# A nanobody against a bacterial DUF433 protein

An arginine on a loop of the target meets all three of the starting nanobody's binding loops, or CDRs. The target is a bacterial DUF433 domain-containing protein.

Target sequence: MKFERITINPEICTGKPCIRGLRFPVSRLLGLLAAGDTREEILAQFPYLEPEDIEDALRYAAWLAEDEVVEFAR

Starting binder: EVQLVESGGGLVQPGRSLTLSCAASGFSVEDAVNGWYRQAPGKQRELVAAIDDKTIYDADSVKGRFTISRDNAKNSIYLQMNSLRPEDTALYYCAAETVDSDSPYVYWGQGTQVTVSS

In silico complex, binder last:
Amino acid sequence: MKFERITINPEICTGKPCIRGLRFPVSRLLGLLAAGDTREEILAQFPYLEPEDIEDALRYAAWLAEDEVVEFAR
Amino acid sequence: EVQLVESGGGLVQPGRSLTLSCAASGFSVEDAVNGWYRQAPGKQRELVAAIDDKTIYDADSVKGRFTISRDNAKNSIYLQMNSLRPEDTALYYCAAETVDSDSPYVYWGQGTQVTVSS
Repeated sequence: MKFERITINPEICTGKPCIRGLRFPVSRLLGLLAAGDTREEILAQFPYLEPEDIEDALRYAAWLAEDEVVEFAR
Repeated sequence: EVQLVESGGGLVQPGRSLTLSCAASGFSVEDAVNGWYRQAPGKQRELVAAIDDKTIYDADSVKGRFTISRDNAKNSIYLQMNSLRPEDTALYYCAAETVDSDSPYVYWGQGTQVTVSS
């Protein structure tokens, strides 16, 4: 699965997945949704984000959640 | 402790210019998305301009008149406001949006008042 709006750059947010090369981590976007912010509220507060950024972040999180084998190192 | 301290507000005539300054401490401005918001009486707070490595947002109402900039050496964010209009009258807030990639928190300054009137 390809996530065109999700970038990983070691020099930005210590290599966390971010939105379109911005210093805006996917985890931050997901955290806003989990706290109960609506898509409309997020886009109003951060108008440099786009609706598709939110959808890609959600698809990325769904893809991660499908990972069946998780071994915790010691 | 993260702090943002705004300055440069005041009473000015229409058509004049002001520069707002935001001194940041507790983080490096180059590691964050920083913005200027404003809130006029009876209105909701709105983003005016935002900067990452470069300007990433200008509100249509201020486009061509306001310029956000960053000085990493002084750990400061600026808003140059030209051709001021009475409708630009508001409390202006500096904000730091992604100070810590592990935290969803937005840090706010206390605000500096800009009043544009004859």

That arginine is target Arg23, and the site also includes the target's Phe46, Pro47 and Tyr48 loop and a helix carrying Arg28. Numbering runs sequentially along each chain and follows no antibody scheme. All complexes here are modeled, and all binding outcomes are predictions drawn from them rather than measurements.

## 1. Asp52Gln and Thr98Gln

With Asp52Gln and Thr98Gln, the modeled complex seems more loosely bound than the start. In CDR2, Asp52 forms a salt bridge with target Arg23 and hydrogen-bonds to its backbone. In CDR3, Thr98 also bonds to that backbone and rests against target Arg23 and Arg28. The variant cannot be placed reliably, and neither replacement can be blamed alone. The start remains the current lead.

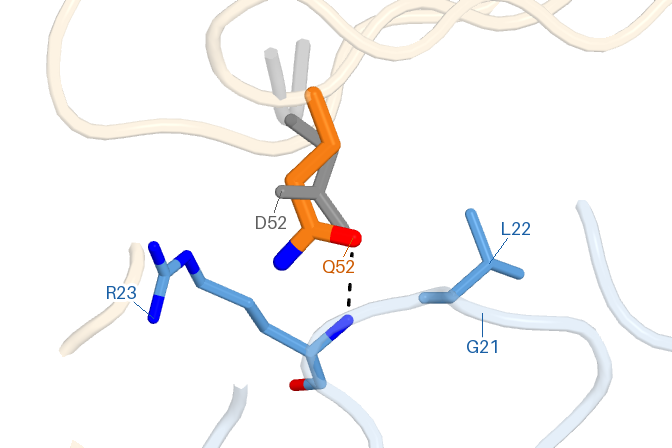
Asp52Gln near target Gly21, Leu22 and Arg23, with the old side chain gray, the new one orange and target residues blue. In every panel, a dashed line is a polar contact in that particular model; the description keeps to bonds found in a majority of the models.

## 2. Val99Asp and Ser101Tyr

If Val99Asp and Ser101Tyr are introduced into CDR3, binding is predicted to improve. Val99 has no stable partner, whereas Asp99 lies against target Cys13 and Pro25 and hydrogen-bonds through its backbone to Lys16. Ser101 only grazes the target, and Tyr101 makes no consistent contact here.

Elsewhere, binder Thr98 gains a backbone hydrogen bond to target Arg28, and binder Tyr105 settles onto target Gly31 and Leu32, suggesting a better-seated loop. Both replacements are carried forward, with their separate contributions unknown.

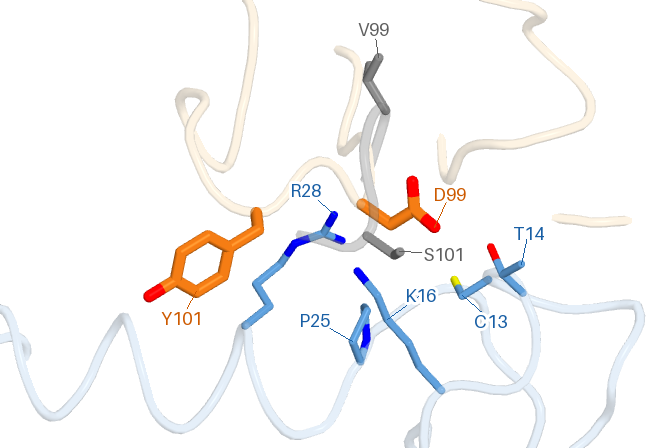
Val99Asp and Ser101Tyr near target Cys13, Lys16 and Pro25, with the old binder laid onto the new pose.

## 3. Tyr105Ile

After Tyr105Ile, the binder is expected to bind far more loosely. This CDR3 tyrosine covers Gly31 and Leu32 on the target helix, and the variant has no dependable pose. Glycine leaves a flat patch that probably suits a ring better than a branched side chain.

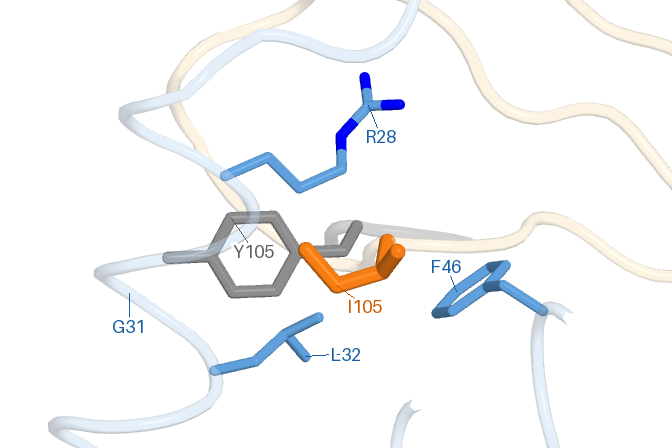
Tyr105Ile beside target Arg28, Gly31, Leu32 and Phe46.

## 4. Ile56Leu

Once Ile56Leu is in place, the binder is predicted to hold the target more loosely. Both side chains reach from CDR2 to target Leu22 and Tyr48, so the contacts do not explain the loss. Isoleucine's branching near the backbone may fit better.

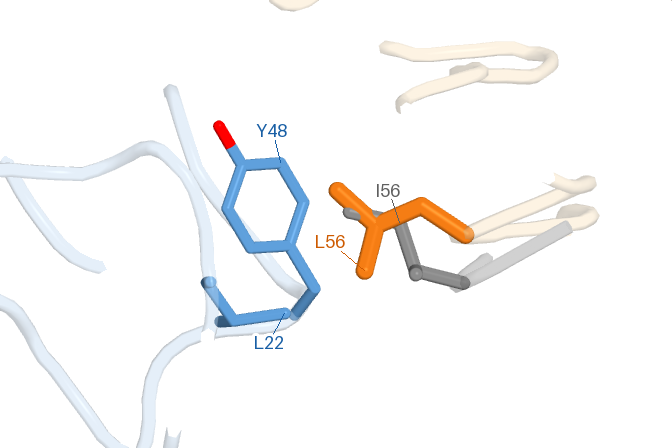
Ile56Leu beside target Leu22 and Tyr48.

## 5. Asp99Leu

With Asp99Leu, the computed complex seems more loosely bound. Leucine still touches target Cys13 and Pro25, but the backbone bond to Lys16 disappears. Binder Tyr105 also loses target Gly31, although binder Glu97 gains packing against target Tyr48. Aspartate may position CDR3 better than hydrophobic leucine or valine, perhaps helped by the lysine's positive charge.

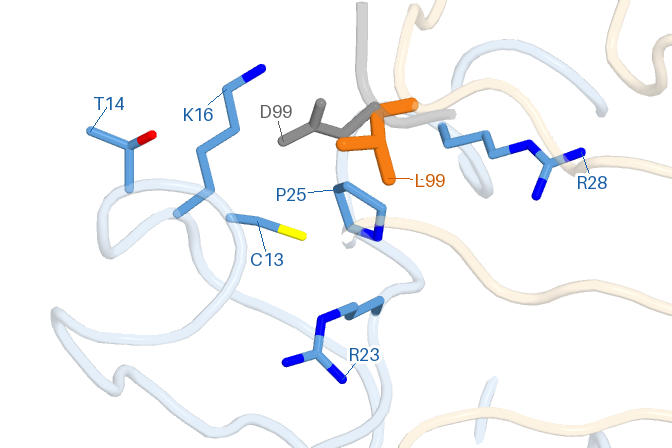
Asp99Leu near target Cys13, Lys16 and Pro25.

## 6. Ile56Gln

If Ile56Gln is introduced, predicted binding weakens sharply. The variant adopts no convincing pose. A flexible, polar amide is probably a poor substitute for hydrocarbon against target Leu22 and Tyr48.

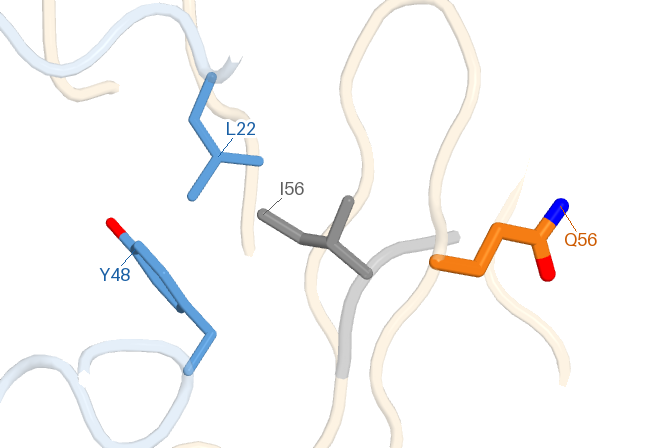
Ile56Gln near target Leu22 and Tyr48, with the variant laid onto the earlier pose.

## 7. Ile56Asn

After Ile56Asn, the modeled binder likely binds far more loosely, and its placement is again uncertain. The shorter amide fares poorly too. Together with leucine's milder loss, this suggests that target Leu22 and Tyr48 select first for hydrophobicity and then for shape.

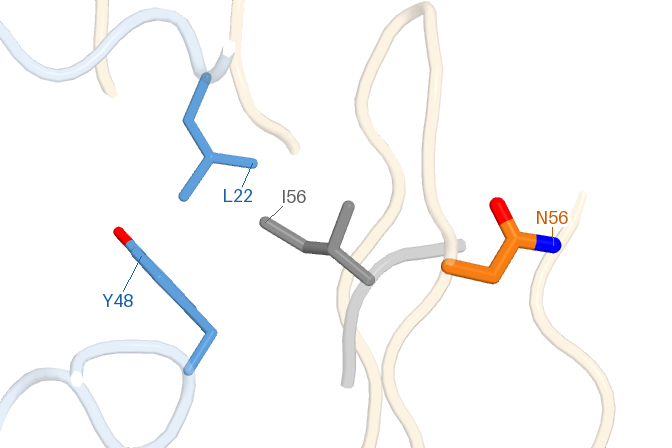
Ile56Asn beside target Leu22 and Tyr48.

## 8. Tyr57Ile

Once Tyr57Ile is made, the binder is expected to grip much more loosely. Tyr57 in CDR2 lies against target Pro47 and Tyr48, while isoleucine's contacts cannot be assigned with confidence. Aromatic rings pair well with proline and with other rings, which may be what isoleucine cannot supply.

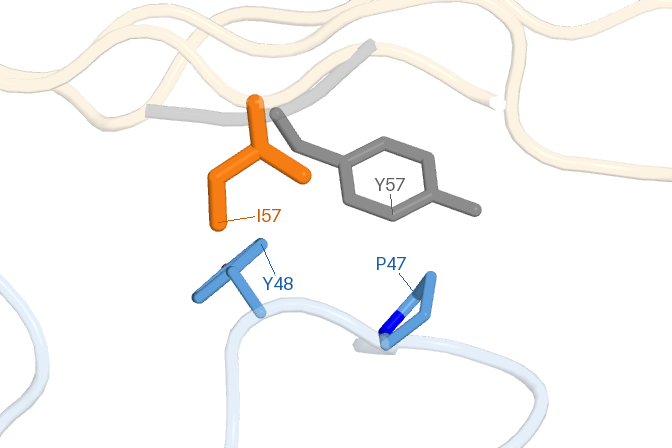
Tyr57Ile near target Pro47 and Tyr48, with the variant laid onto the earlier pose.

## 9. Val106Thr

With Val106Thr, the modeled complex seems more tightly bound. This CDR3 valine rests on target Phe46, whereas threonine hydrogen-bonds to target Arg28 and Gln45. Adding a hydroxyl at nearly the same size apparently suits these polar neighbors.

The gain comes despite losses elsewhere: binder Glu97's hydrogen bond to target Tyr48, binder Thr98's backbone bond to target Arg28, and binder Tyr105's contact with target Gly31. Thr106 joins the current lead.

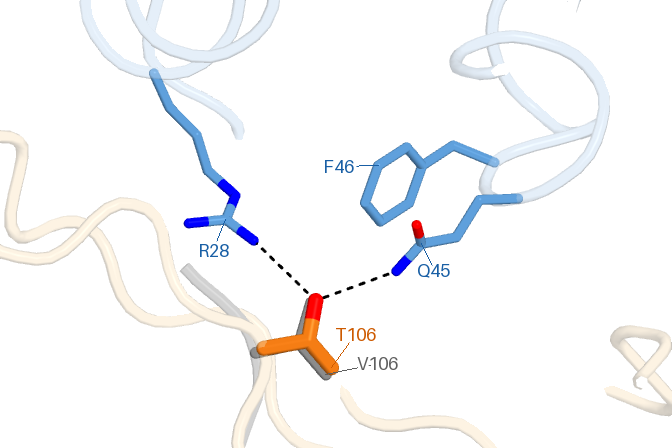
Val106Thr beside target Arg28, Gln45 and Phe46.

## 10. Asp31Leu

If Asp31Leu is introduced, binding is predicted to stay about the same. Either residue at this CDR1 position merely brushes target Arg23, which may explain why removing the charge matters little. The current lead keeps Asp31.

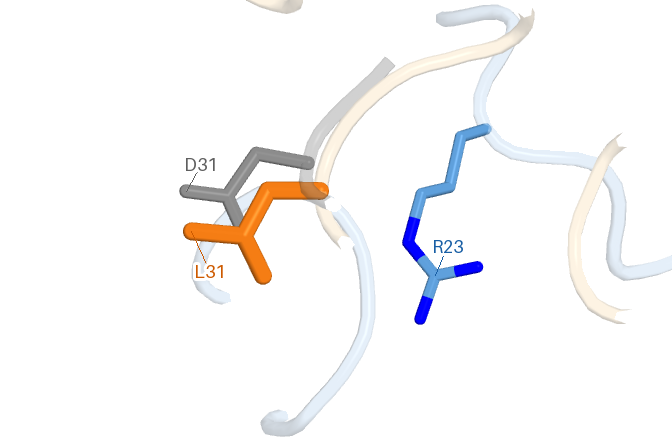
Asp31Leu near target Arg23.

## 11. Val33Ile

After Val33Ile, the binder is predicted to bind tighter. Val33 in CDR1 sits against target Arg23 and Tyr48. Isoleucine keeps both and also reaches target Phe24, so its extra carbon plausibly fills spare room. This design becomes the current lead.

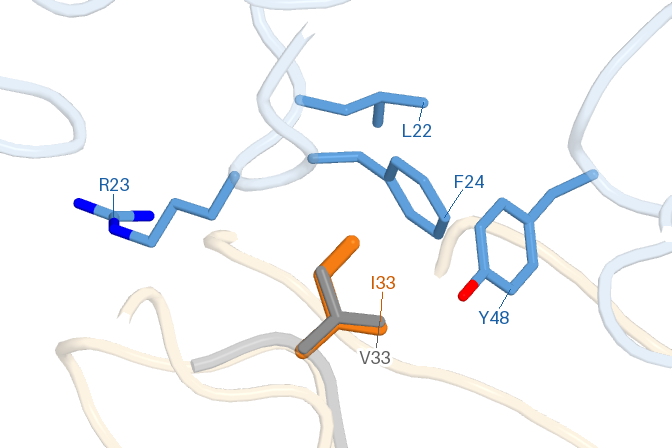
Val33Ile among target Leu22, Arg23, Phe24 and Tyr48.

## 12. Asp52Glu

Once Asp52Glu is in place, computed binding is far looser. Glutamate preserves the salt bridge, hydrogen bond and packing with target Arg23, and even reaches Leu22. However, binder Asp53 loses its own salt bridge to that arginine, and binder Tyr101 loses the contact it now makes with target Ser27. The longer side chain may disturb the surrounding arrangement despite having the same charge.

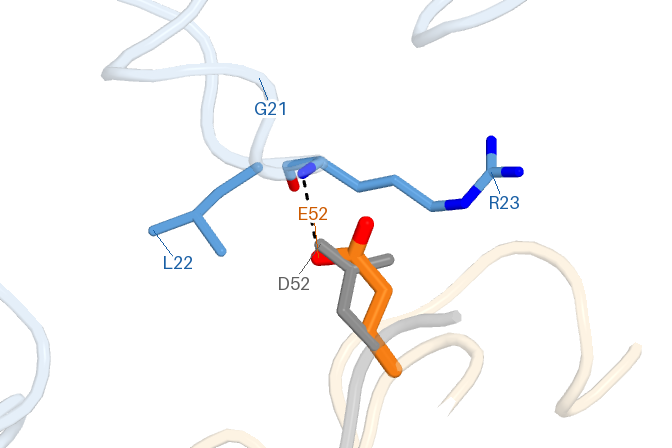
Asp52Glu beside target Gly21, Leu22 and Arg23.

## 13. Asp52Leu

With Asp52Leu, the predicted complex seems much more loosely bound, and no trustworthy pose emerges. Leucine's side chain can offer target Arg23 neither a salt bridge nor a hydrogen bond. Read alongside glutamate, it suggests that both charge and length matter here.

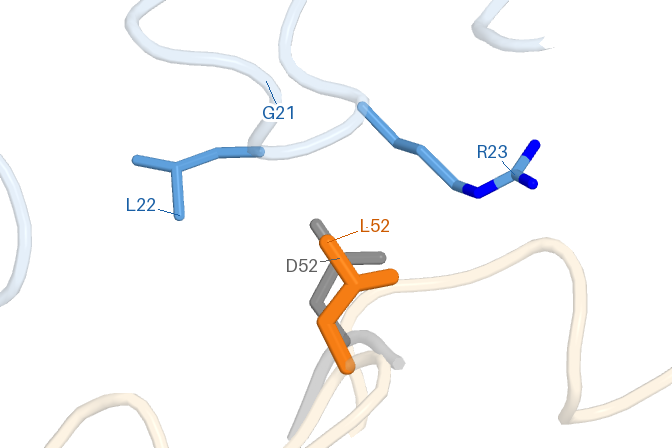
Asp52Leu beside target Gly21, Leu22 and Arg23.

## 14. Glu30Gln

If Glu30Gln is introduced, binding is expected to remain much the same. Both residues hydrogen-bond to target Arg23 through the CDR1 backbone, so the side chain's charge is probably incidental. Glu30 stays.

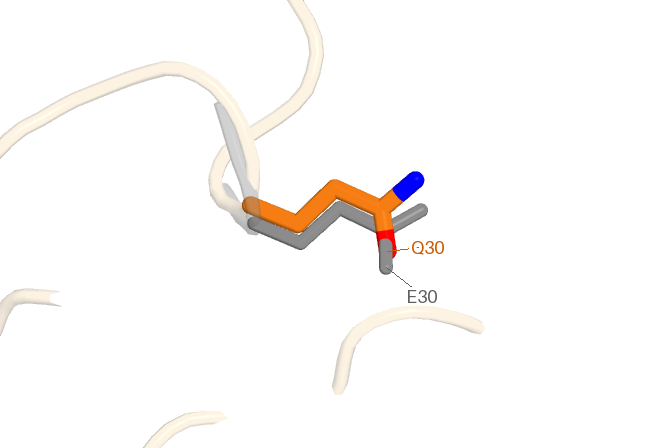
Glu30Gln, with no target residue close enough to be drawn.

## 15. Glu97Asp and Tyr101Arg

After Glu97Asp and Tyr101Arg in CDR3, the modeled binder likely binds as before. In the current lead, Glu97 forms a salt bridge with target Arg28 and touches Phe46. Aspartate does both and also packs against that arginine. Binder position 101 trades tyrosine's packing against target Ser27 for a glancing contact with Lys16. The replacements could be individually neutral or could offset each other, and neither is kept.

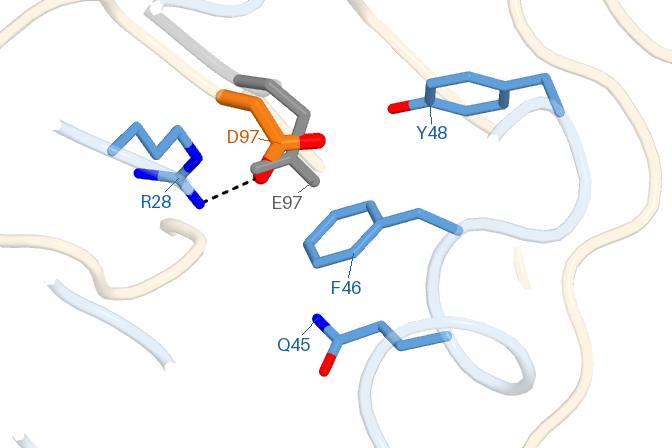
Glu97Asp near target Arg28, Gln45, Phe46 and Tyr48.

## 16. Pro104Arg

Once Pro104Arg is made, the binder is predicted to hold the target about as before. In the current lead, this CDR3 proline rests on target Gly31 and Leu32, while arginine only skims target Arg28. The contacts do not explain why losing that packing costs so little. Pro104 is retained.

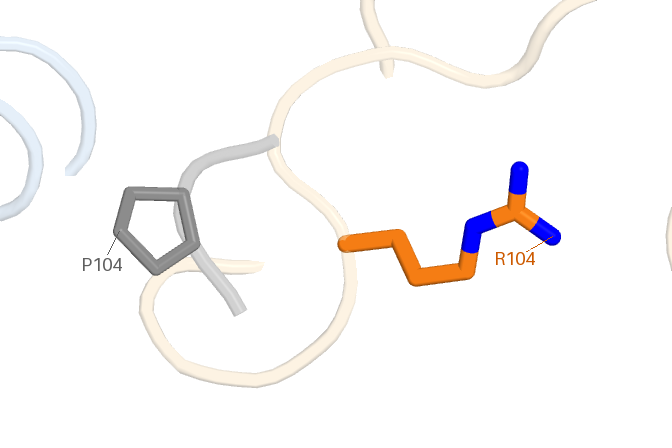
Pro104Arg, with the old binder laid onto the new pose and no target residue close enough to be drawn.

## What the target asks of a binder

The best design overall is design 11, carrying Val33Ile, Val99Asp, Ser101Tyr and Val106Thr. Its predicted binding is far better than the start's, and its interface is modeled with confidence.

Final binder: EVQLVESGGGLVQPGRSLTLSCAASGFSVEDAINGWYRQAPGKQRELVAAIDDKTIYDADSVKGRFTISRDNAKNSIYLQMNSLRPEDTALYYCAAETDDYDSPYTYWGQGTQVTVSS

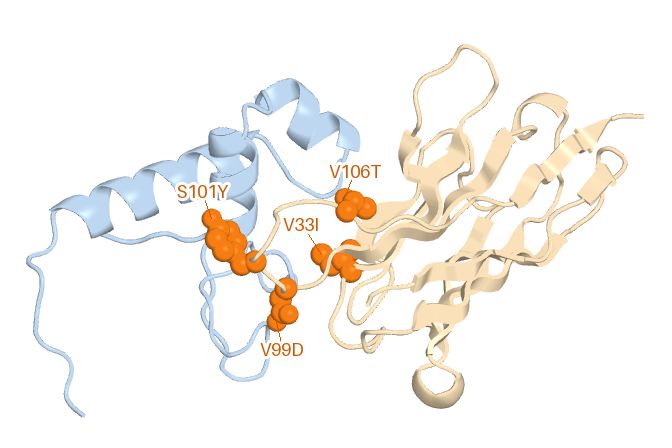
The final complex, with the target pale blue, the binder pale orange and side chains that differ from the start as orange spheres.

Around target Arg23, the predictions favor a short acid, Asp52, with binder Asp53 alongside. Against the target's Leu22, Phe24, Pro47 and Tyr48 surface, they favor closely fitted hydrophobic side chains: isoleucine at binder positions 33 and 56, and tyrosine at 57. Framework residues Leu47 and Tyr37 add contacts with the target's Gln45 to Tyr48 stretch, though neither is varied here.

In CDR3, they favor Asp99 near target Lys16, a small hydroxyl-bearing residue at 106 facing target Gln45, and tyrosine at 105. In the final model, Tyr105 engages target Arg28 through its backbone, so the ring's exact role remains uncertain. Either acid at binder position 97 can pair with that arginine.

Binder positions 30, 31 and 104 tolerate the replacements tried. The predictions argue against lengthening or neutralizing Asp52, putting leucine or especially an amide at 56, putting leucine at 99, and exchanging Tyr57 or Tyr105 for isoleucine.